Fitting a helical minibinder to the aspartate carbamoyltransferase regulatory chain

How can a helix cover a surface where greasy and charged side chains sit next to each other? Burying hydrocarbon pays, but burying a charge costs unless a partner replaces the water it loses. That is the problem posed by this site, a set of strands and loops on an archaeal aspartate carbamoyltransferase regulatory chain.

Target sequence: MQKQNVKIQSIRNGIVIDHITAGRAINVLRILGVDQNFPDTITLAMNVPSNVMGKKDIVKVENRDLDKKEIDQIAIIAPDATINRISQSKVISKEKVVLPDVIVGVVSCPNPKCVTNDPKEKIKSTFTVRSKKPLVLRCRYCERDVS

Starting binder, with 78 residues: NKKEERKRLKKLEERISKPYEKFMRHVDDLQSEIILNGDDVEPEKLAEYLALKPIAKAIMKPYKPTMRVIRRRIRENQ

Computed backbone of the complex, before any changes:
Amino acid sequence: MQKQNVKIQSIRNGIVIDHITAGRAINVLRILGVDQNFPDTITLAMNVPSNVMGKKDIVKVENRDLDKKEIDQIAIIAPDATINRISQSKVISKEKVVLPDVIVGVVSCPNPKCVTNDPKEKIKSTFTVRSKKPLVLRCRYCERDVS
Amino acid sequence: NKKEERKRLKKLEERISKPYEKFMRHVDDLQSEIILNGDDVEPEKLAEYLALKPIAKAIMKPYKPTMRVIRRRIRENQ
């Protein structure tokens, strides 16, 4: 009796992050936690012509999804990005990243004395978005603007 | 009055920009699928992209200065 081939556990699924600001695909990979041990296929296209942005980067990651924190991190560095979710080799959703009015636990406060930077306190950084263009954040605890 | 004119100009700006942006994003999405999938792309999508690419290019040139003028007039009515 022949052994059946074990199908790879996931049916082809994952994410395509499109409309990344040109030059920032590497930053997106860092948000995704991609390192030398990442087990699945990653495809990068950098400095691709775009009718929307002039040039863009694209990242495709198999067998991965994004949580809200990761989407918020992406929105900060690639504010025009589009998240395409793929299931069974088809795009099942498209969403443009949206920078929320309040950002919790996404970026560290640059004030080293901020209570959120004290590992003993276990308090997440919290920023309000004061401006999106240019991006200006205000730390809830320090009440300082960060640009 | 300036407030009514500004509102009217913003509505005109949106009526032009929204269909344009939707079309351009559609063309970009087709391009992205071709880049990422290569030979696996559906022939119908490749054909659509090749047909739409020159149209997108032709529309972009007059769009930018037209929108620049409209947006300037919006600012002048603040």

All structures and binding effects here come from computational prediction, and none from laboratory measurement. Each trial alters the parent sequence, meaning the best design up to that point.

1. Ile35, on the binder's first helix, rests against target Val48. How does I35V affect the predicted favourability of binding? It is essentially unaffected, and the parent sequence stays. Valine still reaches Val48, so isoleucine's extra carbon seems dispensable.

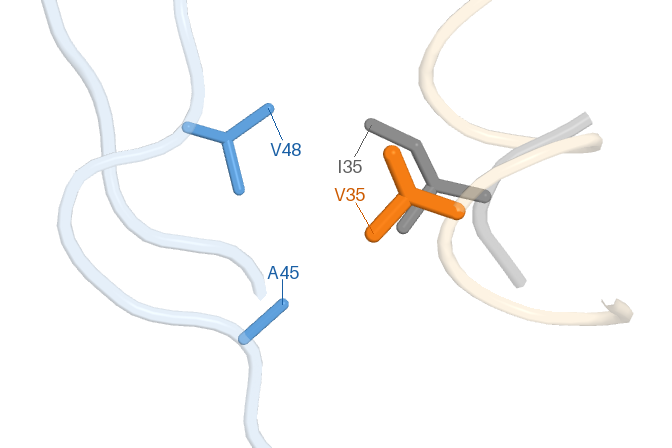
I35V beside target Ala45 and Val48, with the old side chain gray, the new one orange and target residues blue. In every panel, a dashed line is a polar contact in that particular model; a bond that most other predictions lack is treated as absent in the text.

2. On the same helix, Met24 touches target Asn51, Asp29 sits near target Asp18 while pairing with Lys94, and Ser32 hydrogen-bonds to target Asp18 and Lys56. Should M24I+D29T+S32Y go into affinity maturation? No; predicted binding is far worse, and the model cannot place the binder reliably. Tyrosine may be too large for serine's polar niche, though any of the changes could be responsible.

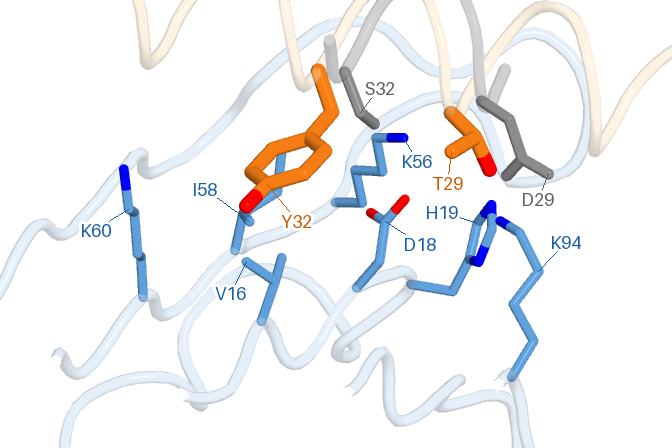
S32Y and D29T near target Asp18, Lys56, Ile58 and Lys94.

3. Binder Asp28 hydrogen-bonds to target Ser50 and the Asn51 backbone and forms a salt bridge with Lys56, which binder Ser32 also contacts. Is D28N+S32W something I'd regret ordering? Probably; predicted binding falls sharply, with no dependable arrangement of the complex. Removing a charge and adding a large ring could each disturb this polar cluster.

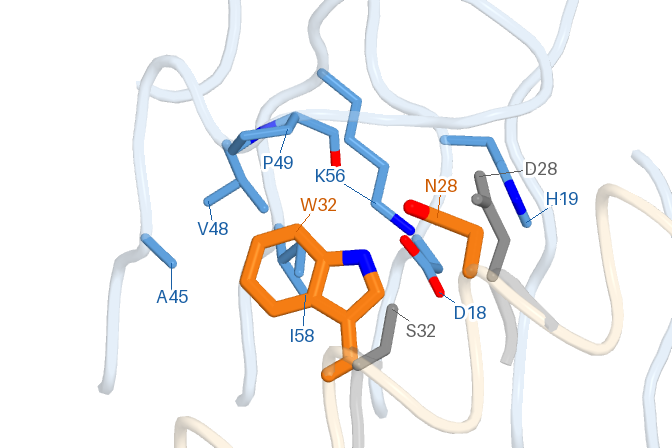
D28N+S32W laid onto the parent's pose, near target Asp18, His19, Lys56 and Ile58.

4. Binder Ile35 lies against target Val48, and Ala56, on the second helix, only grazes target Asn51. Would I35R+A56M hurt the binder's grip? Yes, it is predicted to weaken it greatly, leaving the docking uncertain. Arginine plausibly makes a poor neighbour for a valine, but the larger methionine may contribute too.

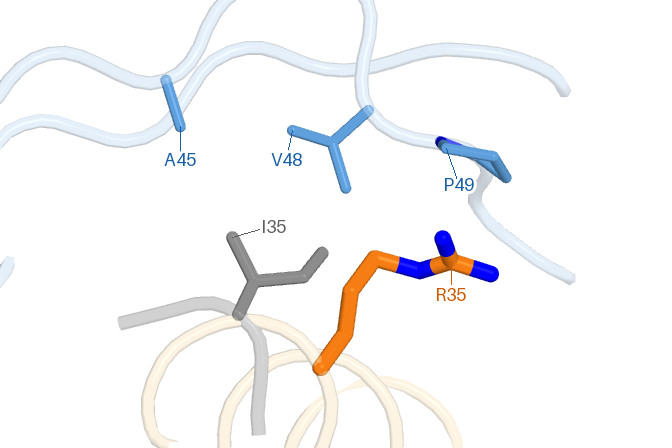
I35R beside target Ala45, Val48 and Pro49.

5. Binder Arg25 hydrogen-bonds to target His19 and Thr82, Asp28 holds the target's Ser50 loop and Lys56, and Leu36 covers target Val16 and Ile58. What does R25L+D28G+L36F do to the predicted favourability of binding? It goes far down, and no trustworthy complex emerges. Losing the polar side chains and enlarging the hydrophobic one are both plausible causes.

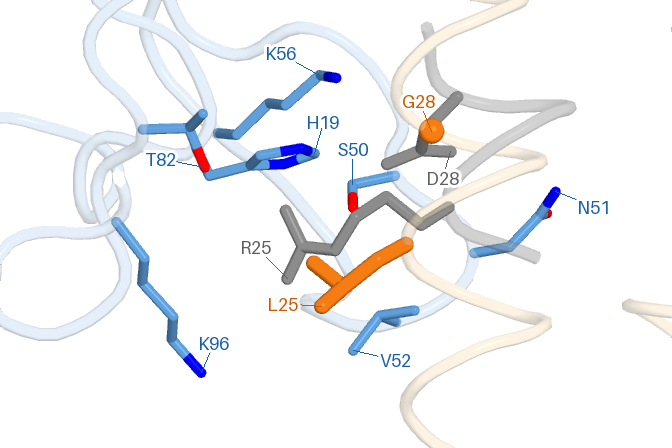
D28G and R25L near target His19, Ser50, Asn51, Lys56 and Thr82.

6. Binder Asp29 forms a salt bridge with target Lys94 and lies close to target Asp18. Should D29G go into affinity maturation? Yes; predicted binding improves, and this variant becomes the parent sequence. Glycine only brushes Asp18. Binder Arg25 gains contact with target Lys96 and the Asp80 backbone, while Asp28 gains target His19 but loses its Val52 packing and Lys56 salt bridge. Relieving repulsion between the aspartates probably outweighs the lost ion pairs.

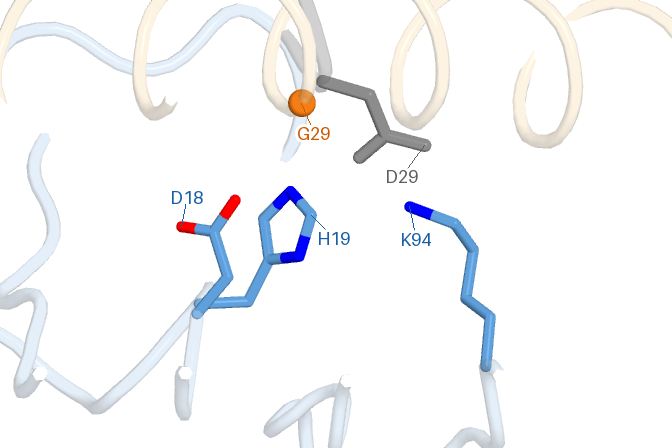
D29G near target Asp18, His19 and Lys94.

7. Binder Arg25 now hydrogen-bonds to target His19, Thr82 and the Asp80 backbone, and lies against Val52 and the like-charged Lys96. Would I regret ordering R25T? Probably; predicted binding is much worse, and the binder's position becomes uncertain. Threonine is likely too short to span these partners.

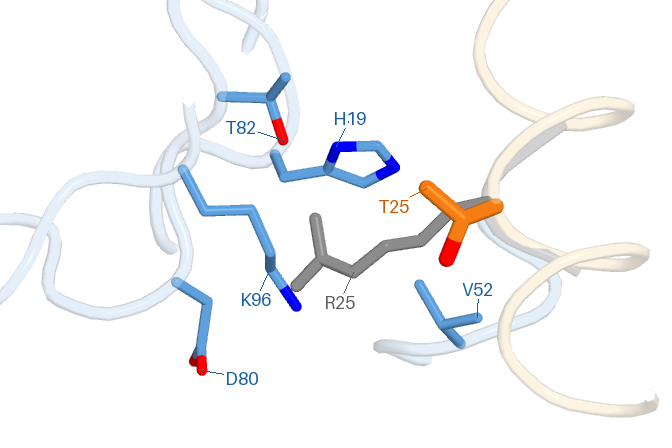
R25T near target His19, Val52, Asp80, Thr82 and Lys96.

8. Binder Asp28 hydrogen-bonds to target His19, Ser50, Asn51 and the loop backbone, while Asn37 bonds to target Lys60. Would D28K+N37F loosen the binder's grip? Yes, greatly, according to a prediction that finds no convincing placement. Lysine cannot accept aspartate's hydrogen bonds and would bring positive charge near target Lys56, making it the likelier cause, although it is not tested alone.

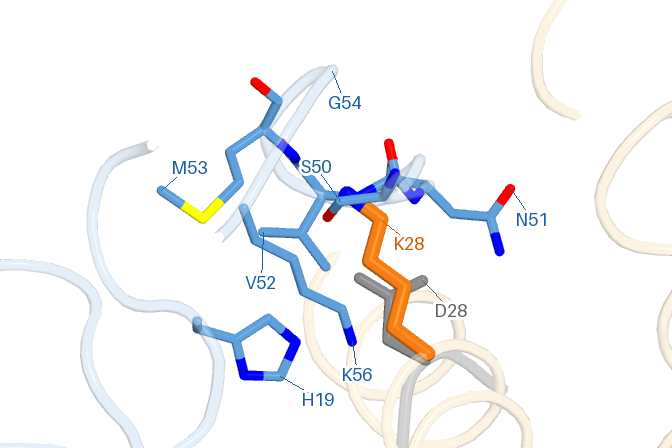
D28K laid onto the parent's pose, near target His19, Ser50, Asn51 and Lys56.

9. Besides contacting target His19, Val52, Asp80 and Thr82, binder Arg25 sits near the positive target Lys96. How does R25E affect the predicted favourability of binding? It goes down. Glu25 forms a salt bridge with Lys96 but gives up arginine's other partners. Binder Asp28 regains its salt bridge to target Lys56, while Gln31 loses a hydrogen bond to that lysine. Covering the His19 patch appears to matter more than matching the nearby charge.

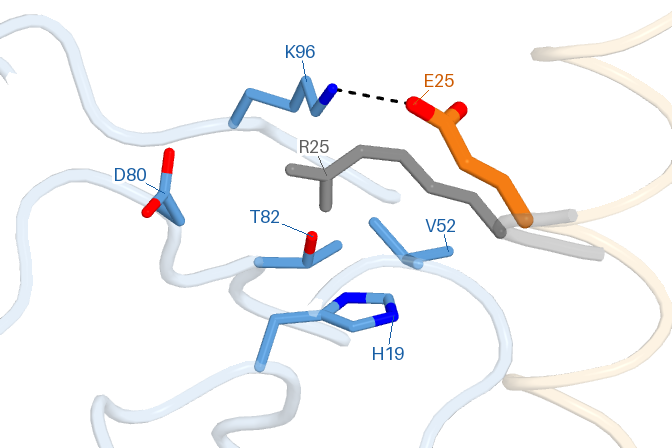
R25E near target His19, Val52, Asp80 and Lys96.

10. Binder Arg25 spans the target's His19 patch, Asn37 bonds to target Lys60, and Met60 touches target Asn51. Should R25W+N37F+M60K go into affinity maturation? Not as a set; predicted binding worsens. Trp25 covers target His19, Val52, Met53 and Asp80, and Phe37 meets target Ile86 and Val91. However, the binder's new lysine hardly reaches Asn51, and Asp28 loses hydrogen bonds to that loop, despite salt bridges forming from Asp28 to target Lys56 and Glu33 to target Lys94. The weakened loop contacts may offset the gains, but no single change can be blamed.

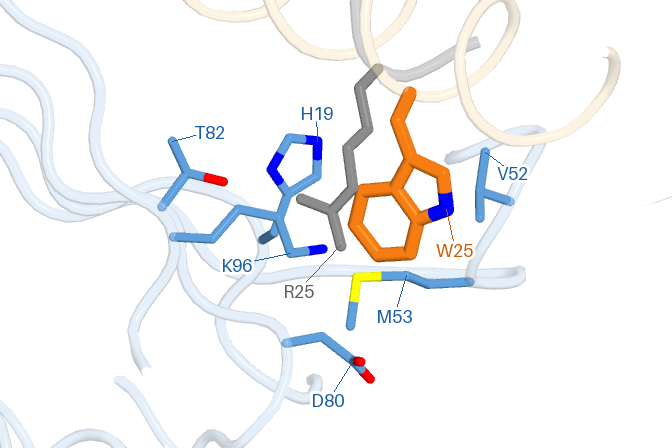
R25W near target His19, Val52, Met53 and Asp80.

11. Binder Ser32 hydrogen-bonds to target Asp18 and Lys56 and touches Ile58. Is S32F an order I'd regret? Probably; predicted binding drops steeply, with no reliable docking. A phenyl ring cannot make those hydrogen bonds and likely crowds the space. This isolated result suggests that bulk at position 32 also harmed the tyrosine and tryptophan variants.

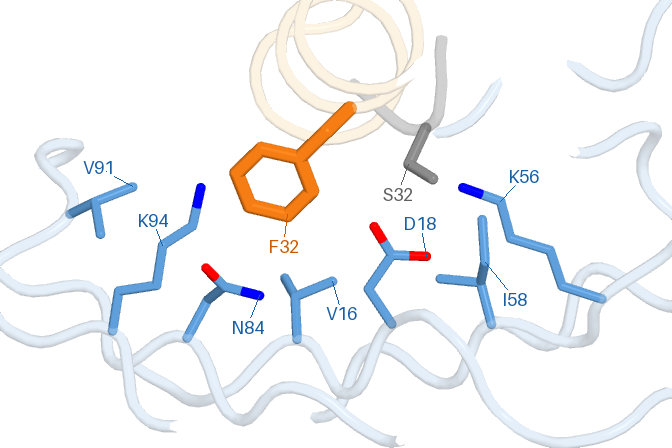
S32F near target Val16, Asp18, Lys56 and Ile58.

12. Binder Ile35 touches target Val48, while Asp40, in a loop, skims target Ile8 and Ser10. Would I35A+D40E hurt the binder's grip? Yes, it is predicted to weaken it, and the modelled placement is doubtful. Alanine may be too short to cover Val48 as isoleucine and valine do, though an effect of Glu40 cannot be excluded.

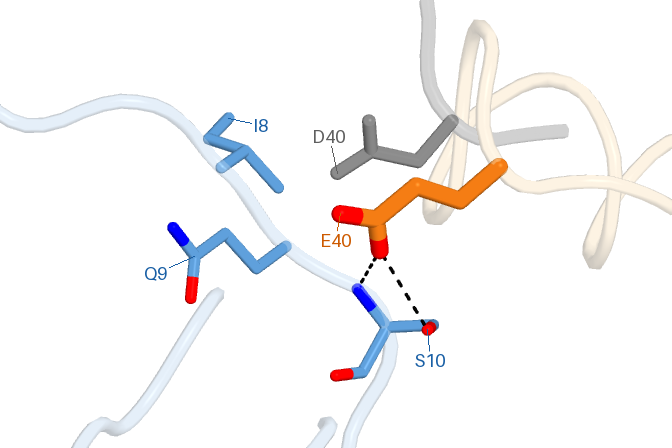
D40E near target Ile8, Gln9 and Ser10.

13. Binder Arg25 occupies the target's His19 patch, Glu33 has no steady partner, and Leu36 contacts target Val16, Thr43, Ile58 and Lys60. How does R25W+E33L+L36I affect the predicted favourability of binding? It goes up greatly, giving a new parent sequence. Trp25 covers target His19, Val52, Met53 and Asp80, Leu33 reaches target Val16 and Val91, and Ile36 adds target Leu44. Binder Asp28 recovers its salt bridge to target Lys56 but loses a hydrogen bond to Asn51. Broader hydrophobic burial is the likely reason, with the credit belonging to the set.

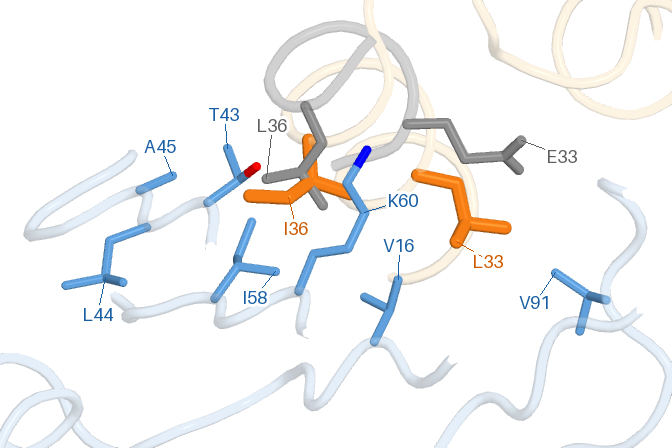
L36I and E33L near target Val16, Thr43, Leu44, Ile58 and Val91.

14. Binder Ile35 now touches target Val48 and Ile58, and Asn37 still hydrogen-bonds to target Lys60. Should I35V+N37F go into affinity maturation? Yes; it is predicted to strengthen binding and becomes the parent sequence. Val35 keeps both partners, while Phe37 settles against target Ile11, Val16, Lys60 and Ile86. Binder Gln31 gains hydrogen bonds to target Lys56 and the Pro49 backbone, and Ile36 loses target Leu44. Because I35V alone was neutral on an earlier parent, the ring probably supplies the gain by covering more hydrophobic surface.

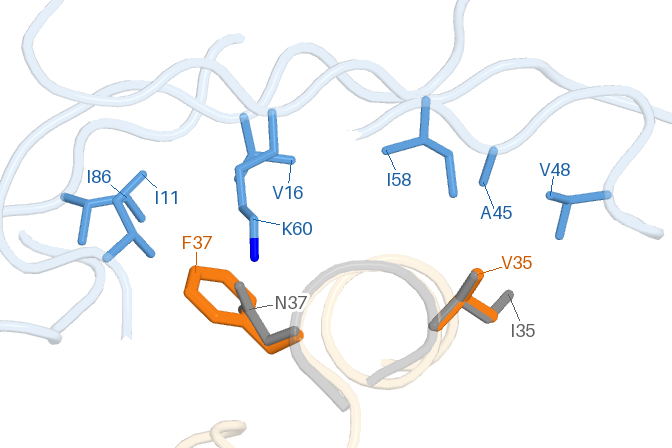
I35V+N37F near target Ile11, Val16, Val48, Ile58, Lys60 and Ile86.

15. Binder Asp28 hydrogen-bonds to target His19, Ser50 and the Asn51 backbone and pairs with Lys56. Would I regret ordering D28V? Probably; predicted binding is far poorer, and the model settles on no credible complex. Valine would leave these polar groups without their partner. Since trial 6 improved despite losing the salt bridge, the hydrogen-bond network probably matters more than that ion pair alone.

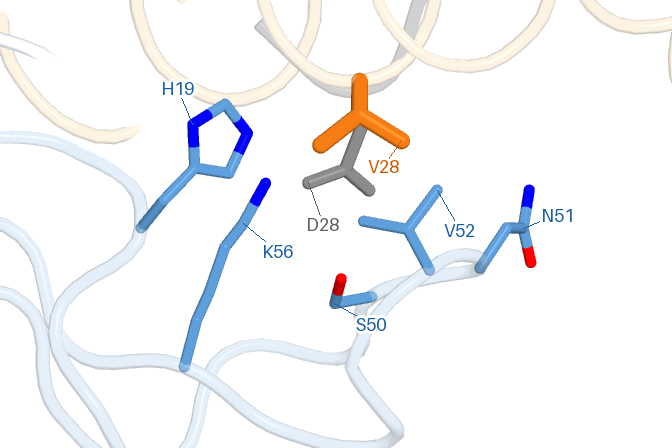
D28V laid onto the parent's pose, near target His19, Ser50, Asn51 and Lys56.

16. Binder Ile36 nestles among target Val16, Thr43, Ile58 and Lys60. Would I36Q hurt the binder's grip? Yes, the predicted loss is large, and the binding geometry becomes unreliable. Burying a polar amide on this mostly hydrophobic patch likely costs hydration with little in return.

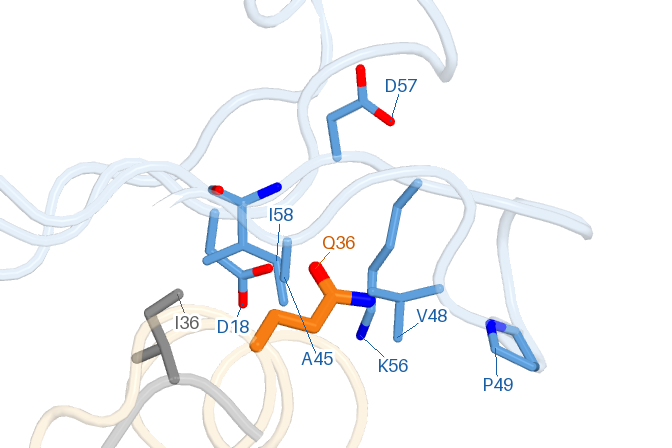
I36Q laid onto the parent's pose, near target Ala45, Val48, Lys56 and Ile58.

17. On the binder's second helix, Met60 touches target Asn51 and Pro65 makes no lasting target contact. How does M60K+P65A affect the predicted favourability of binding? It is about the same, so the parent sequence stays. The lysine only grazes Asn51 and the alanine finds no partner, suggesting both positions are peripheral. Each change from trial 10 has now appeared in a neutral or improved variant, so that setback may depend on the combination or its parent.

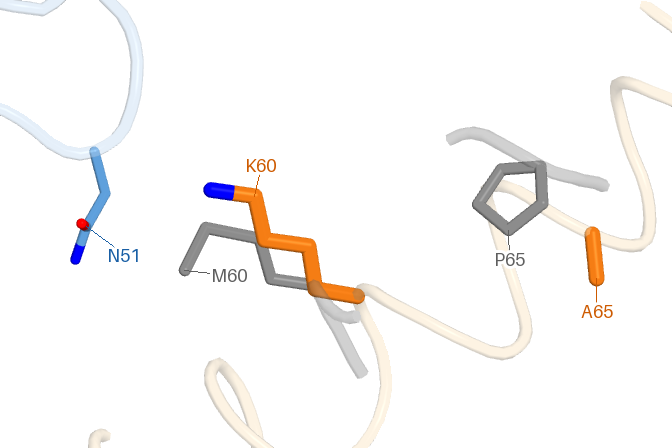
M60K+P65A with target Asn51.

18. Neither Asp39, in the binder's loop, nor its Pro65 has a steady target partner. Should D39E+P65A go into affinity maturation? It is optional; predicted binding is essentially unchanged, and the parent sequence is kept. Neither new side chain engages the target, which probably explains the tolerance.

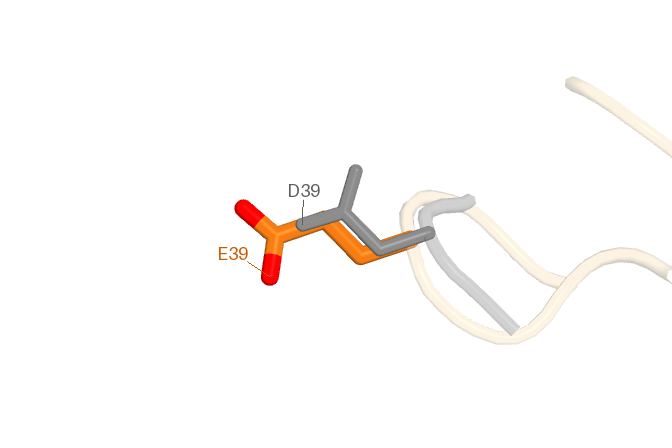
D39E, with no target residue close enough to be drawn.

The best design overall comes from trial 14 and carries R25W+D29G+E33L+I35V+L36I+N37F. Its predicted binding is far better than that of the starting binder, and its interface is modelled with confidence.

Final binder: NKKEERKRLKKLEERISKPYEKFMWHVDGLQSLIVIFGDDVEPEKLAEYLALKPIAKAIMKPYKPTMRVIRRRIRENQ

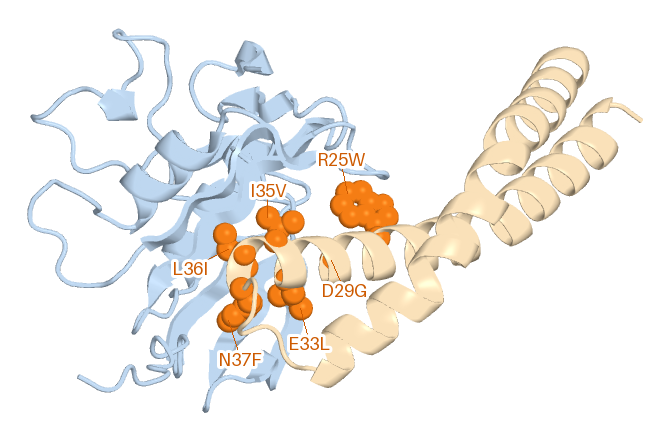
The final complex, with the target pale blue, the binder pale orange and side chains that differ from the start as orange spheres.

The predictions favor an interface carried by the binder's first helix, with a polar centre between areas of close packing. At the centre, they favor Asp28 for the target's His19, Ser50 loop and Lys56, and a small Ser32 for target Asp18 and Lys56, with Gln31 adding hydrogen bonds in the model. Position 29 does better with glycine than with an acid beside target Asp18.

On one side, position 25 suits a large side chain that covers target His19, Val52 and Asp80, which is tryptophan in the best design. On the other, the predictions favor hydrophobic residues: leucine at 33 for target Val91, valine or isoleucine at 35 for Val48 and Ile58, isoleucine at 36 for Val16 and Ile58, and phenylalanine at 37 for Ile11, Val16 and Ile86. Several of these preferences rest on combined changes, and binder positions 39, 60 and 65 appear to offer some freedom. The predictions argue against replacing Asp28, putting a ring at 32, using a short or acidic residue at 25, or making 36 polar, and less certainly against alanine or arginine at 35.